A minibinder for methylenetetrahydrofolate reductase

The target is methylenetetrahydrofolate reductase from Pseudomonadota.

Target sequence: MSKPNFSLEVFPPKTAATTLSLWKASQELAPFKPEFISVTCGAGGNAPGDTTKEVALVMAQQAHCPVAAHMTCVSGSREELLQLARDYWQSNIRHIVALRGDMPGQERYTPRNDGFAYADELVAALKEVADFDISVAGYPEGHPDSSSMDKELEYLKKKADAGANRIITQFFFDPEVFLRYRDRVAAAGIKAEVVPGLLPVLNFKKMTAFAARCQTSVPEFLHKMFEGVEAEDIDHRLLAMNILSHQITRLHTEGVNFFHLYTLNESMLTRHVCRWIRSAF

Starting binder: MDDDDDDDDDDDDISFFKKLLKIVLRQYGNGLSSDEDKEIYDLIESGKINPLKLAEFVDDDDFF

Folding the sequences together gives this model.
Amino acid sequence: MSKPNFSLEVFPPKTAATTLSLWKASQELAPFKPEFISVTCGAGGNAPGDTTKEVALVMAQQAHCPVAAHMTCVSGSREELLQLARDYWQSNIRHIVALRGDMPGQERYTPRNDGFAYADELVAALKEVADFDISVAGYPEGHPDSSSMDKELEYLKKKADAGANRIITQFFFDPEVFLRYRDRVAAAGIKAEVVPGLLPVLNFKKMTAFAARCQTSVPEFLHKMFEGVEAEDIDHRLLAMNILSHQITRLHTEGVNFFHLYTLNESMLTRHVCRWIRSAF
Amino acid sequence: MDDDDDDDDDDDDISFFKKLLKIVLRQYGNGLSSDEDKEIYDLIESGKINPLKLAEFVDDDDFF
Repeated sequence: MSKPNFSLEVFPPKTAATTLSLWKASQELAPFKPEFISVTCGAGGNAPGDTTKEVALVMAQQAHCPVAAHMTCVSGSREELLQLARDYWQSNIRHIVALRGDMPGQERYTPRNDGFAYADELVAALKEVADFDISVAGYPEGHPDSSSMDKELEYLKKKADAGANRIITQFFFDPEVFLRYRDRVAAAGIKAEVVPGLLPVLNFKKMTAFAARCQTSVPEFLHKMFEGVEAEDIDHRLLAMNILSHQITRLHTEGVNFFHLYTLNESMLTRHVCRWIRSAF
Repeated sequence: MDDDDDDDDDDDDISFFKKLLKIVLRQYGNGLSSDEDKEIYDLIESGKINPLKLAEFVDDDDFF
């Protein structure tokens, strides 16, 4: 069994206090040598202006590990996104997470007239700019804008055929959800590596609300596990660690050797997870 | 040439935080809207906070 590796995801901060959280996470997690730390387009995907670019460029200079940048079809015109890609390459960013993105609020997706309509088009265009290592999203429990898993897998195949190297999944809590998805991806002839995206349960109430918006199932045992445990309780954090350890161990036993951690810009729990991964296997 | 980058990173952890903070202040305009935000900013501008101190780092002990 190969020794597992991982990548991390952070989002741009909005205040001085959350800037300290991002900085602390970068400083504490980079020494574990993640494959990359990706910078998202903000919590909820709507960071203003060129914030993702600026944060990614600062981190590429200062974080002492490879940095990936998220790019979304919705955030700019074709020419704006291609210029952004050239700027990233010039600044030694070699990893892109290429995404469709969401419309503001709850609106149905309507592609820009002047841009890339879907992420497979963006992936193809990025490969024309430079030899980026490209990650795309996978949805093991389906995407709300897709009428079926079969349609979602057709789209995923287009992204992989366009040049995506890796599929990072939406978060899930049941490892069997991921394993079934991985089997379906392979059966569909999709060659890109499927990487589980893991979310720490830093606040169970907030997590369950977020999971509902993402169509992520929350298993009954999690409801039982957090019954009567407040988010501020140290026991809450210990349970969150137990869940991540179980997910990683179960998946690793089934041949998963690369994990993507949604850090939520939190460093203490994630640091212990990274230390455990580097020492336990 | 990346030699200059290595020196800057080693000697300027506060610069990393300040670069991130400048982005936040420019994009959001009110990044110092809470008492906590103002206290963090003041500690950094005074040189009193060493980012490495958050994990018991040595650099704070080296200046006064």

All structures here, and every gain, loss or neutral effect, are computed rather than measured.

The first candidate carries F63->W and is predicted to perform on a par with the starting design. In the binder's tail loop, F63 has no steady partner, whereas the larger tryptophan reaches target F11, L202 and L264. Binder I40 meanwhile loses target A17. The new hydrophobic contact brings no net gain, and the starting design is retained.

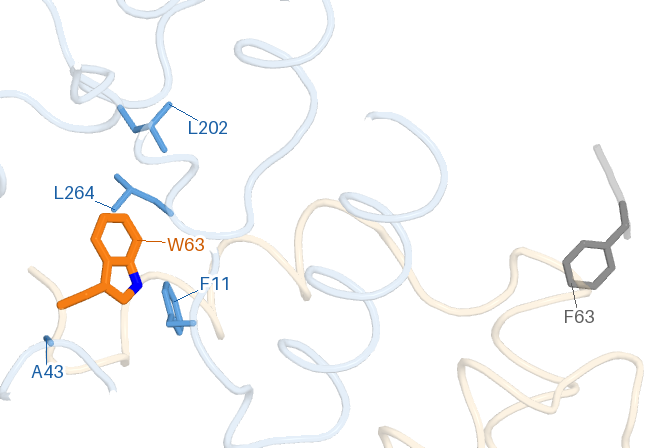
F63->W near target F11, A43, L202 and L264, with the old binder overlaid on the new pose, the old side chain gray, the new one orange and target residues blue. Throughout, dashed lines are the polar contacts of just the one model drawn; only those that persist from model to model count as bonds in the text.

When F16->L, V24->Y, Q27->R and A55->S are modeled together, the complex is destabilized. Three of these alter contacts of the binder's first helix: F16 lies against target W23, V58, M59 and their neighbors, V24 covers target P13 to T15, and Q27 hydrogen-bonds to target E54. The candidate cannot be placed reliably, so the responsible substitution is unknown, and all four are dropped.

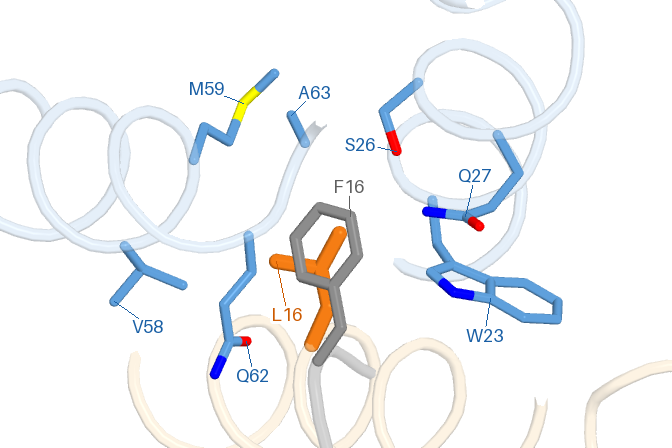
F16->L with target W23, S26, Q27, V58, M59, Q62 and A63.

Scoring of D13->K places it above the starting design. This first-helix position keeps its backbone hydrogen bond and side-chain contact with target W23, and lysine also reaches target Q27. Its long aliphatic stem probably suits the edge of an aromatic ring better than a short carboxylate does. Binder A55 and V58 also gain contacts, and this becomes the best design so far.

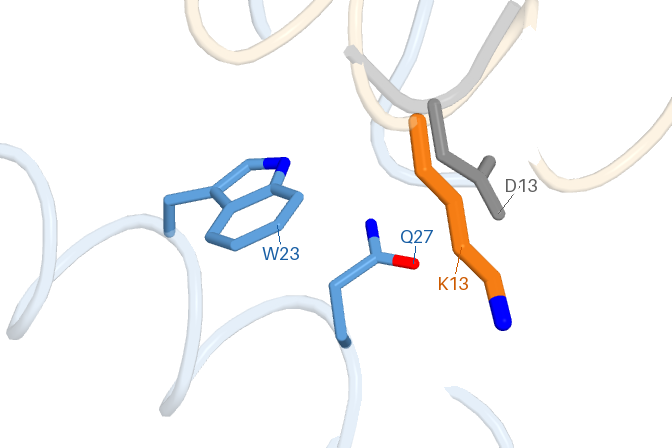
D13->K beside target W23 and Q27.

With Q27->N, predicted performance matches the best design so far. Late in the first helix, glutamine hydrogen-bonds to target D50 and E54 and rests against T51. The shorter asparagine bonds to target T51 and E54 instead. One set of polar contacts appears to replace another of similar worth, and glutamine stays.

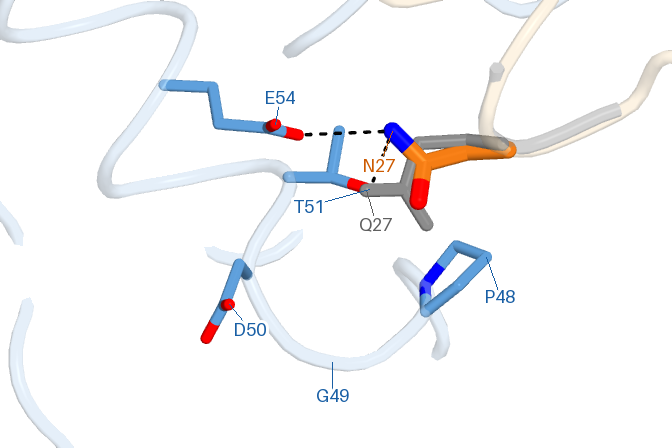
Q27->N with target P48, G49, D50, T51 and E54.

Modeling F16->E leaves the stability of the complex about the same. Glutamate gives up much of the ring's broad contact but still touches target W23 and Q62, and it hydrogen-bonds to target Q27. Binder K19 gains a hydrogen bond to target Q61. These polar additions may offset the lost packing, so an aromatic ring seems dispensable here. The substitution is not kept.

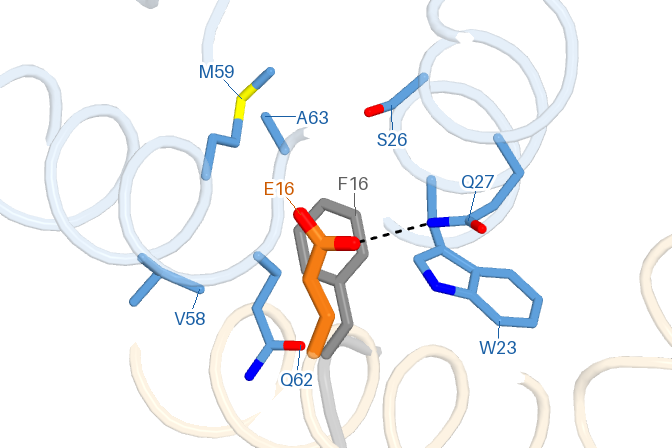
F16->E among target W23, S26, Q27, V58, M59, Q62 and A63.

The combination D10->I, F17->L, R26->K and D60->V is predicted to rank above the best design so far. In the first helix, L17 keeps the phenylalanine's contacts with target L20 and W23 but releases T19, which binder L21 now touches. K26 lacks the arginine's salt bridge to target E54, I10 has no steady partner, and V60 in the tail only grazes the target. Removing two charges from a very acidic binder may help, but no single substitution can be credited. All four are carried forward.

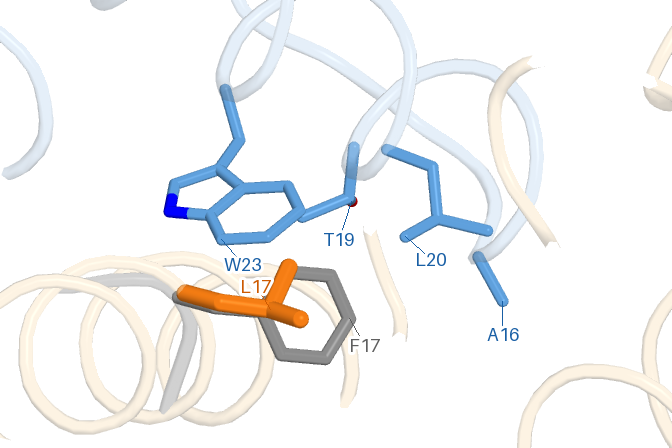
F17->L with target A16, T19, L20 and W23.

A candidate with F16->V, P51->F, V60->Y and D61->Q is predicted to perform worse than the best design so far. The binder shifts on the target. V16 retains only target Q62, and Q61 in the tail loses the aspartate's backbone hydrogen bond to target K206. F51 touches target W23 as proline did, while Y60 makes only glancing contact. Shrinking position 16 without polar compensation may contribute, though the effects cannot be separated. The set is discarded.

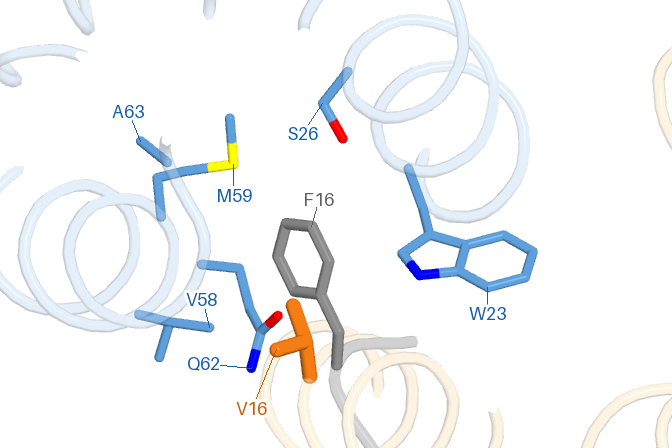
F16->V with target W23, S26, V58, M59, Q62 and A63.

When E56->D and F63->Y are modeled, stability is essentially unaffected. In the third helix, D56 forms a salt bridge with target K24, which glutamate only brushed. F63 by now lies against target F11, L202, N203 and L264, and tyrosine keeps all but N203. The salt bridge may be too exposed to count for much, and neither change is adopted.

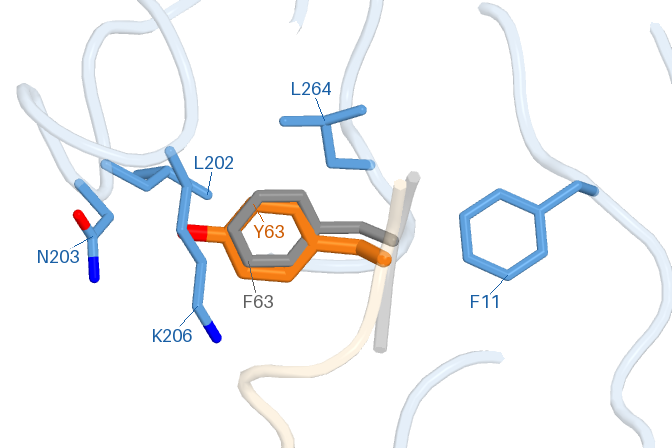
F63->Y with target F11, L202, N203, K206 and L264.

Scoring of G31->A with F63->W puts the pair above the best design so far. In the loop after the first helix, alanine forms a backbone-to-backbone hydrogen bond with target A16 that glycine did not, perhaps because it restricts the loop's motion. W63 touches the same target residues as phenylalanine. Tryptophan alone was neutral earlier, which points toward alanine, although the surrounding design has since changed. Both are kept.

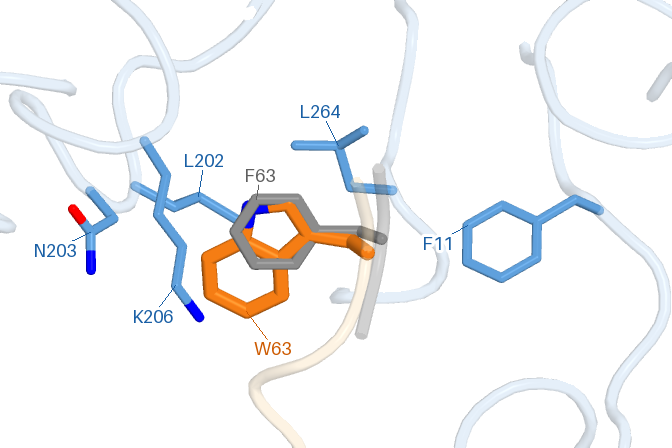
F63->W with target F11, L202, N203, K206 and L264.

The form bearing K19->F and A31->W is predicted to fare worse than the best design so far. In the first helix, F19 adds target Q62 to the lysine's contact with V58. W31 leans on target T15 but forfeits the backbone bond to A16. A bulky ring may prevent the loop's close approach, though the phenylalanine could share the blame. Neither is retained.

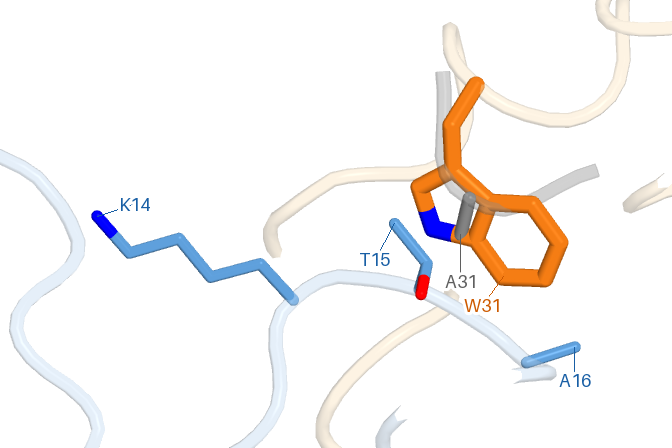
A31->W beside target K14, T15 and A16.

Modeling I23->T with L52->V destabilizes the complex. Binder I23, in the first helix, spans target T51, E54, V55 and V58, whereas threonine reaches only E54. In the third helix, valine keeps the leucine's contact with target W23 but falls short of Q27. Both side chains shrink, so lost hydrophobic packing is the likely cost, and the pair is rejected.

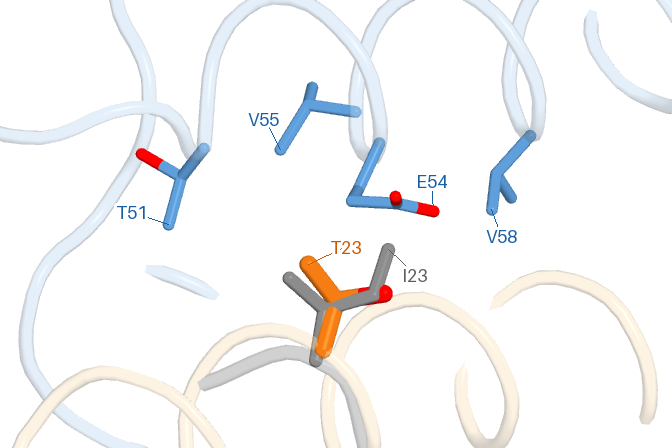
I23->T with target T51, E54, V55 and V58.

A55->E is computed to be level with the best design so far. The third-helix alanine sits against target L20 and K24, while glutamate scarcely meets K24 and forms no salt bridge. Binder L54 and E56 gain hydrogen bonds, but E56 also nears the like-charged target E266, and binder D61 loses its bond to target K206. These changes seem to cancel, and alanine stays.

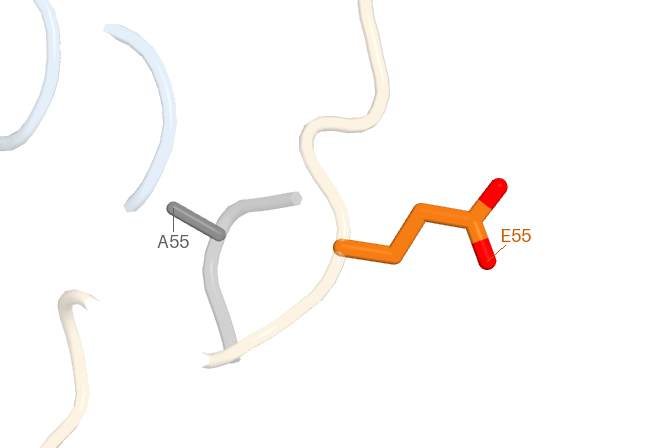
A55->E with the old binder overlaid on the new pose and no target residue close enough to draw.

Against the target, the L21->K and N30->I form is predicted to perform far worse than the best design so far. Binder L21, in the first helix, had rested on target A16 and T19, while loop residue N30 only skimmed target K14 and T15. No dependable binding arrangement emerges for the candidate. Burying a charge at position 21 is a plausible cause, but the isoleucine could also disturb the loop. Both are dropped.

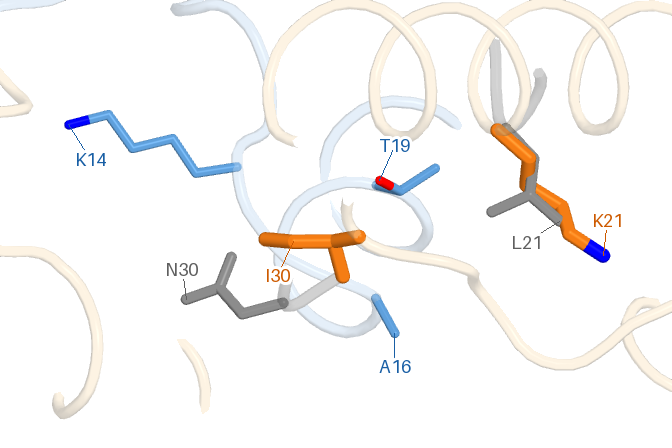
L21->K and N30->I with target K14, A16 and T19.

When Q27->N and D59->K are modeled together, the complex is stabilized. Glutamine at this stage merely touches target T51, whereas asparagine hydrogen-bonds to both T51 and E54. Tail position 59 has no steady partner before or after. Asparagine was neutral when it replaced a glutamine that already made hydrogen bonds, so it may help now by restoring them, although the charge reversal could also matter. This becomes the best design so far.

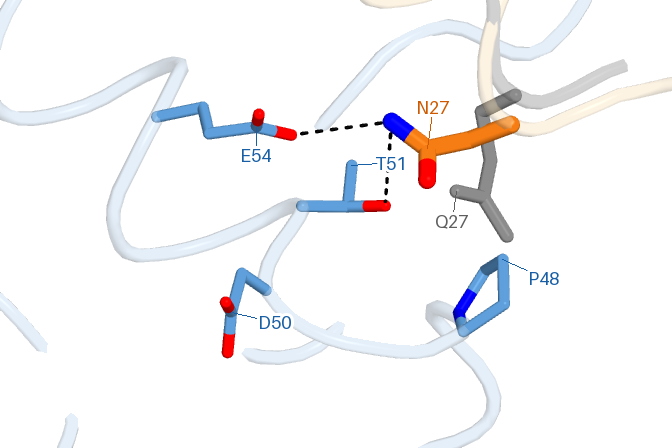
Q27->N with target P48, D50, T51 and E54.

The prediction for I40->V with L43->K falls below the best design so far. Both lie in the second helix. V40 keeps target A16 and A17 and adds L20, while position 43 stays clear of the target. Binder D37, L52 and V60 each lose a contact, and E36 and W63 each gain one. The contacts offer no clear explanation, and the pair is set aside.

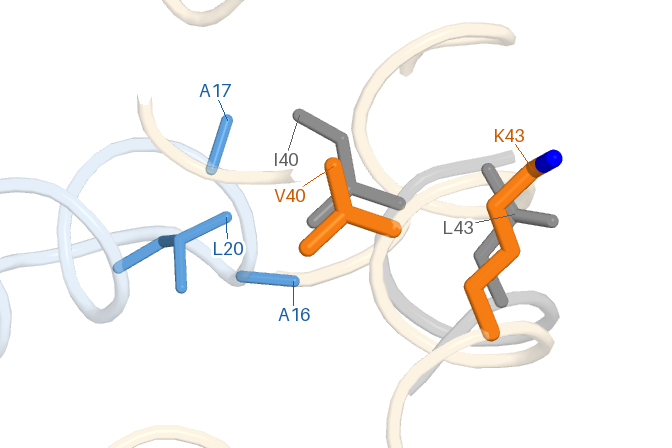
I40->V and L43->K with target A16, A17 and L20.

The form combining D12->E, K26->R, I40->V and L52->K is predicted to perform worse than the best design so far. In the first helix, E12 gains a hydrogen bond to target H64, and R26 preserves the salt bridge that lysine has by now formed with target E54. V40 again adds target L20, but K52 abandons target W23 and Q27. That lost packing may outweigh the new bond, although V40 also appeared in the previous setback. None is kept.

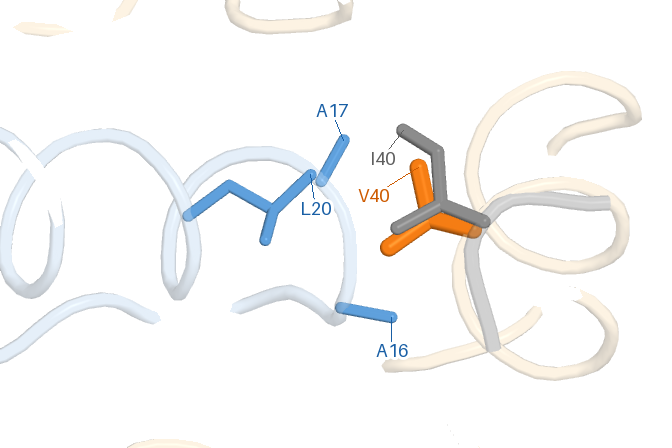
I40->V with target A16, A17 and L20.

The best design overall is the candidate that introduced Q27->N and D59->K, and it is predicted to bind far better than the start, with a confidently modeled interface. It also carries D10->I, D13->K, F17->L, R26->K, G31->A, D60->V and F63->W.

Final binder: MDDDDDDDDIDDKISFLKKLLKIVLKNYGNALSSDEDKEIYDLIESGKINPLKLAEFVKVDDWF

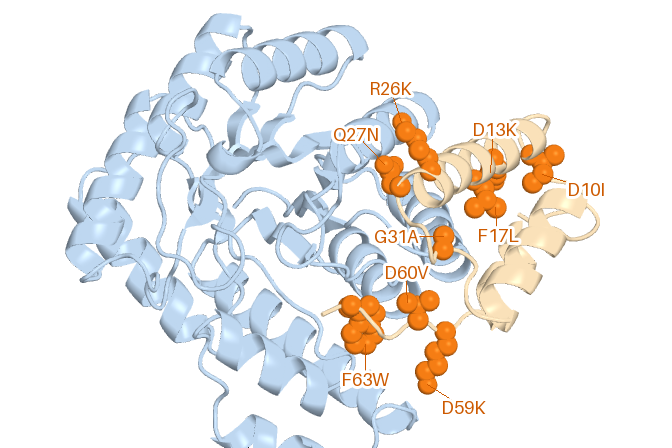
The final complex, with the target pale blue, the binder pale orange and side chains that differ from the start shown as orange spheres.

The predictions favor a largely hydrophobic face around target L20, W23 and V58, supplied by binder F16, L17, L20 and I23 in the first helix and by P51, L52 and L54 in the third. Binder L21, V24 and I40 cover the nearby target stretch from P13 to T19. Lysine is preferred to aspartate at binder position 13, the only gain traced to a single substitution, while position 16 tolerates glutamate. Polar partners suit target T51 and E54, with binder N27 bonding to both and K26 pairing with E54. A small residue at binder position 31 appears to allow backbone pairing with target A16. In the tail, an aromatic residue at 63 meets target L202 and L264, with no clear preference among rings, and D61 pairs with target K206.

The predictions argue against lysine at binder positions 21 and 52, smaller side chains at 23, 40 and 52, and a bulky ring at 31, although each of these was tested only alongside other substitutions.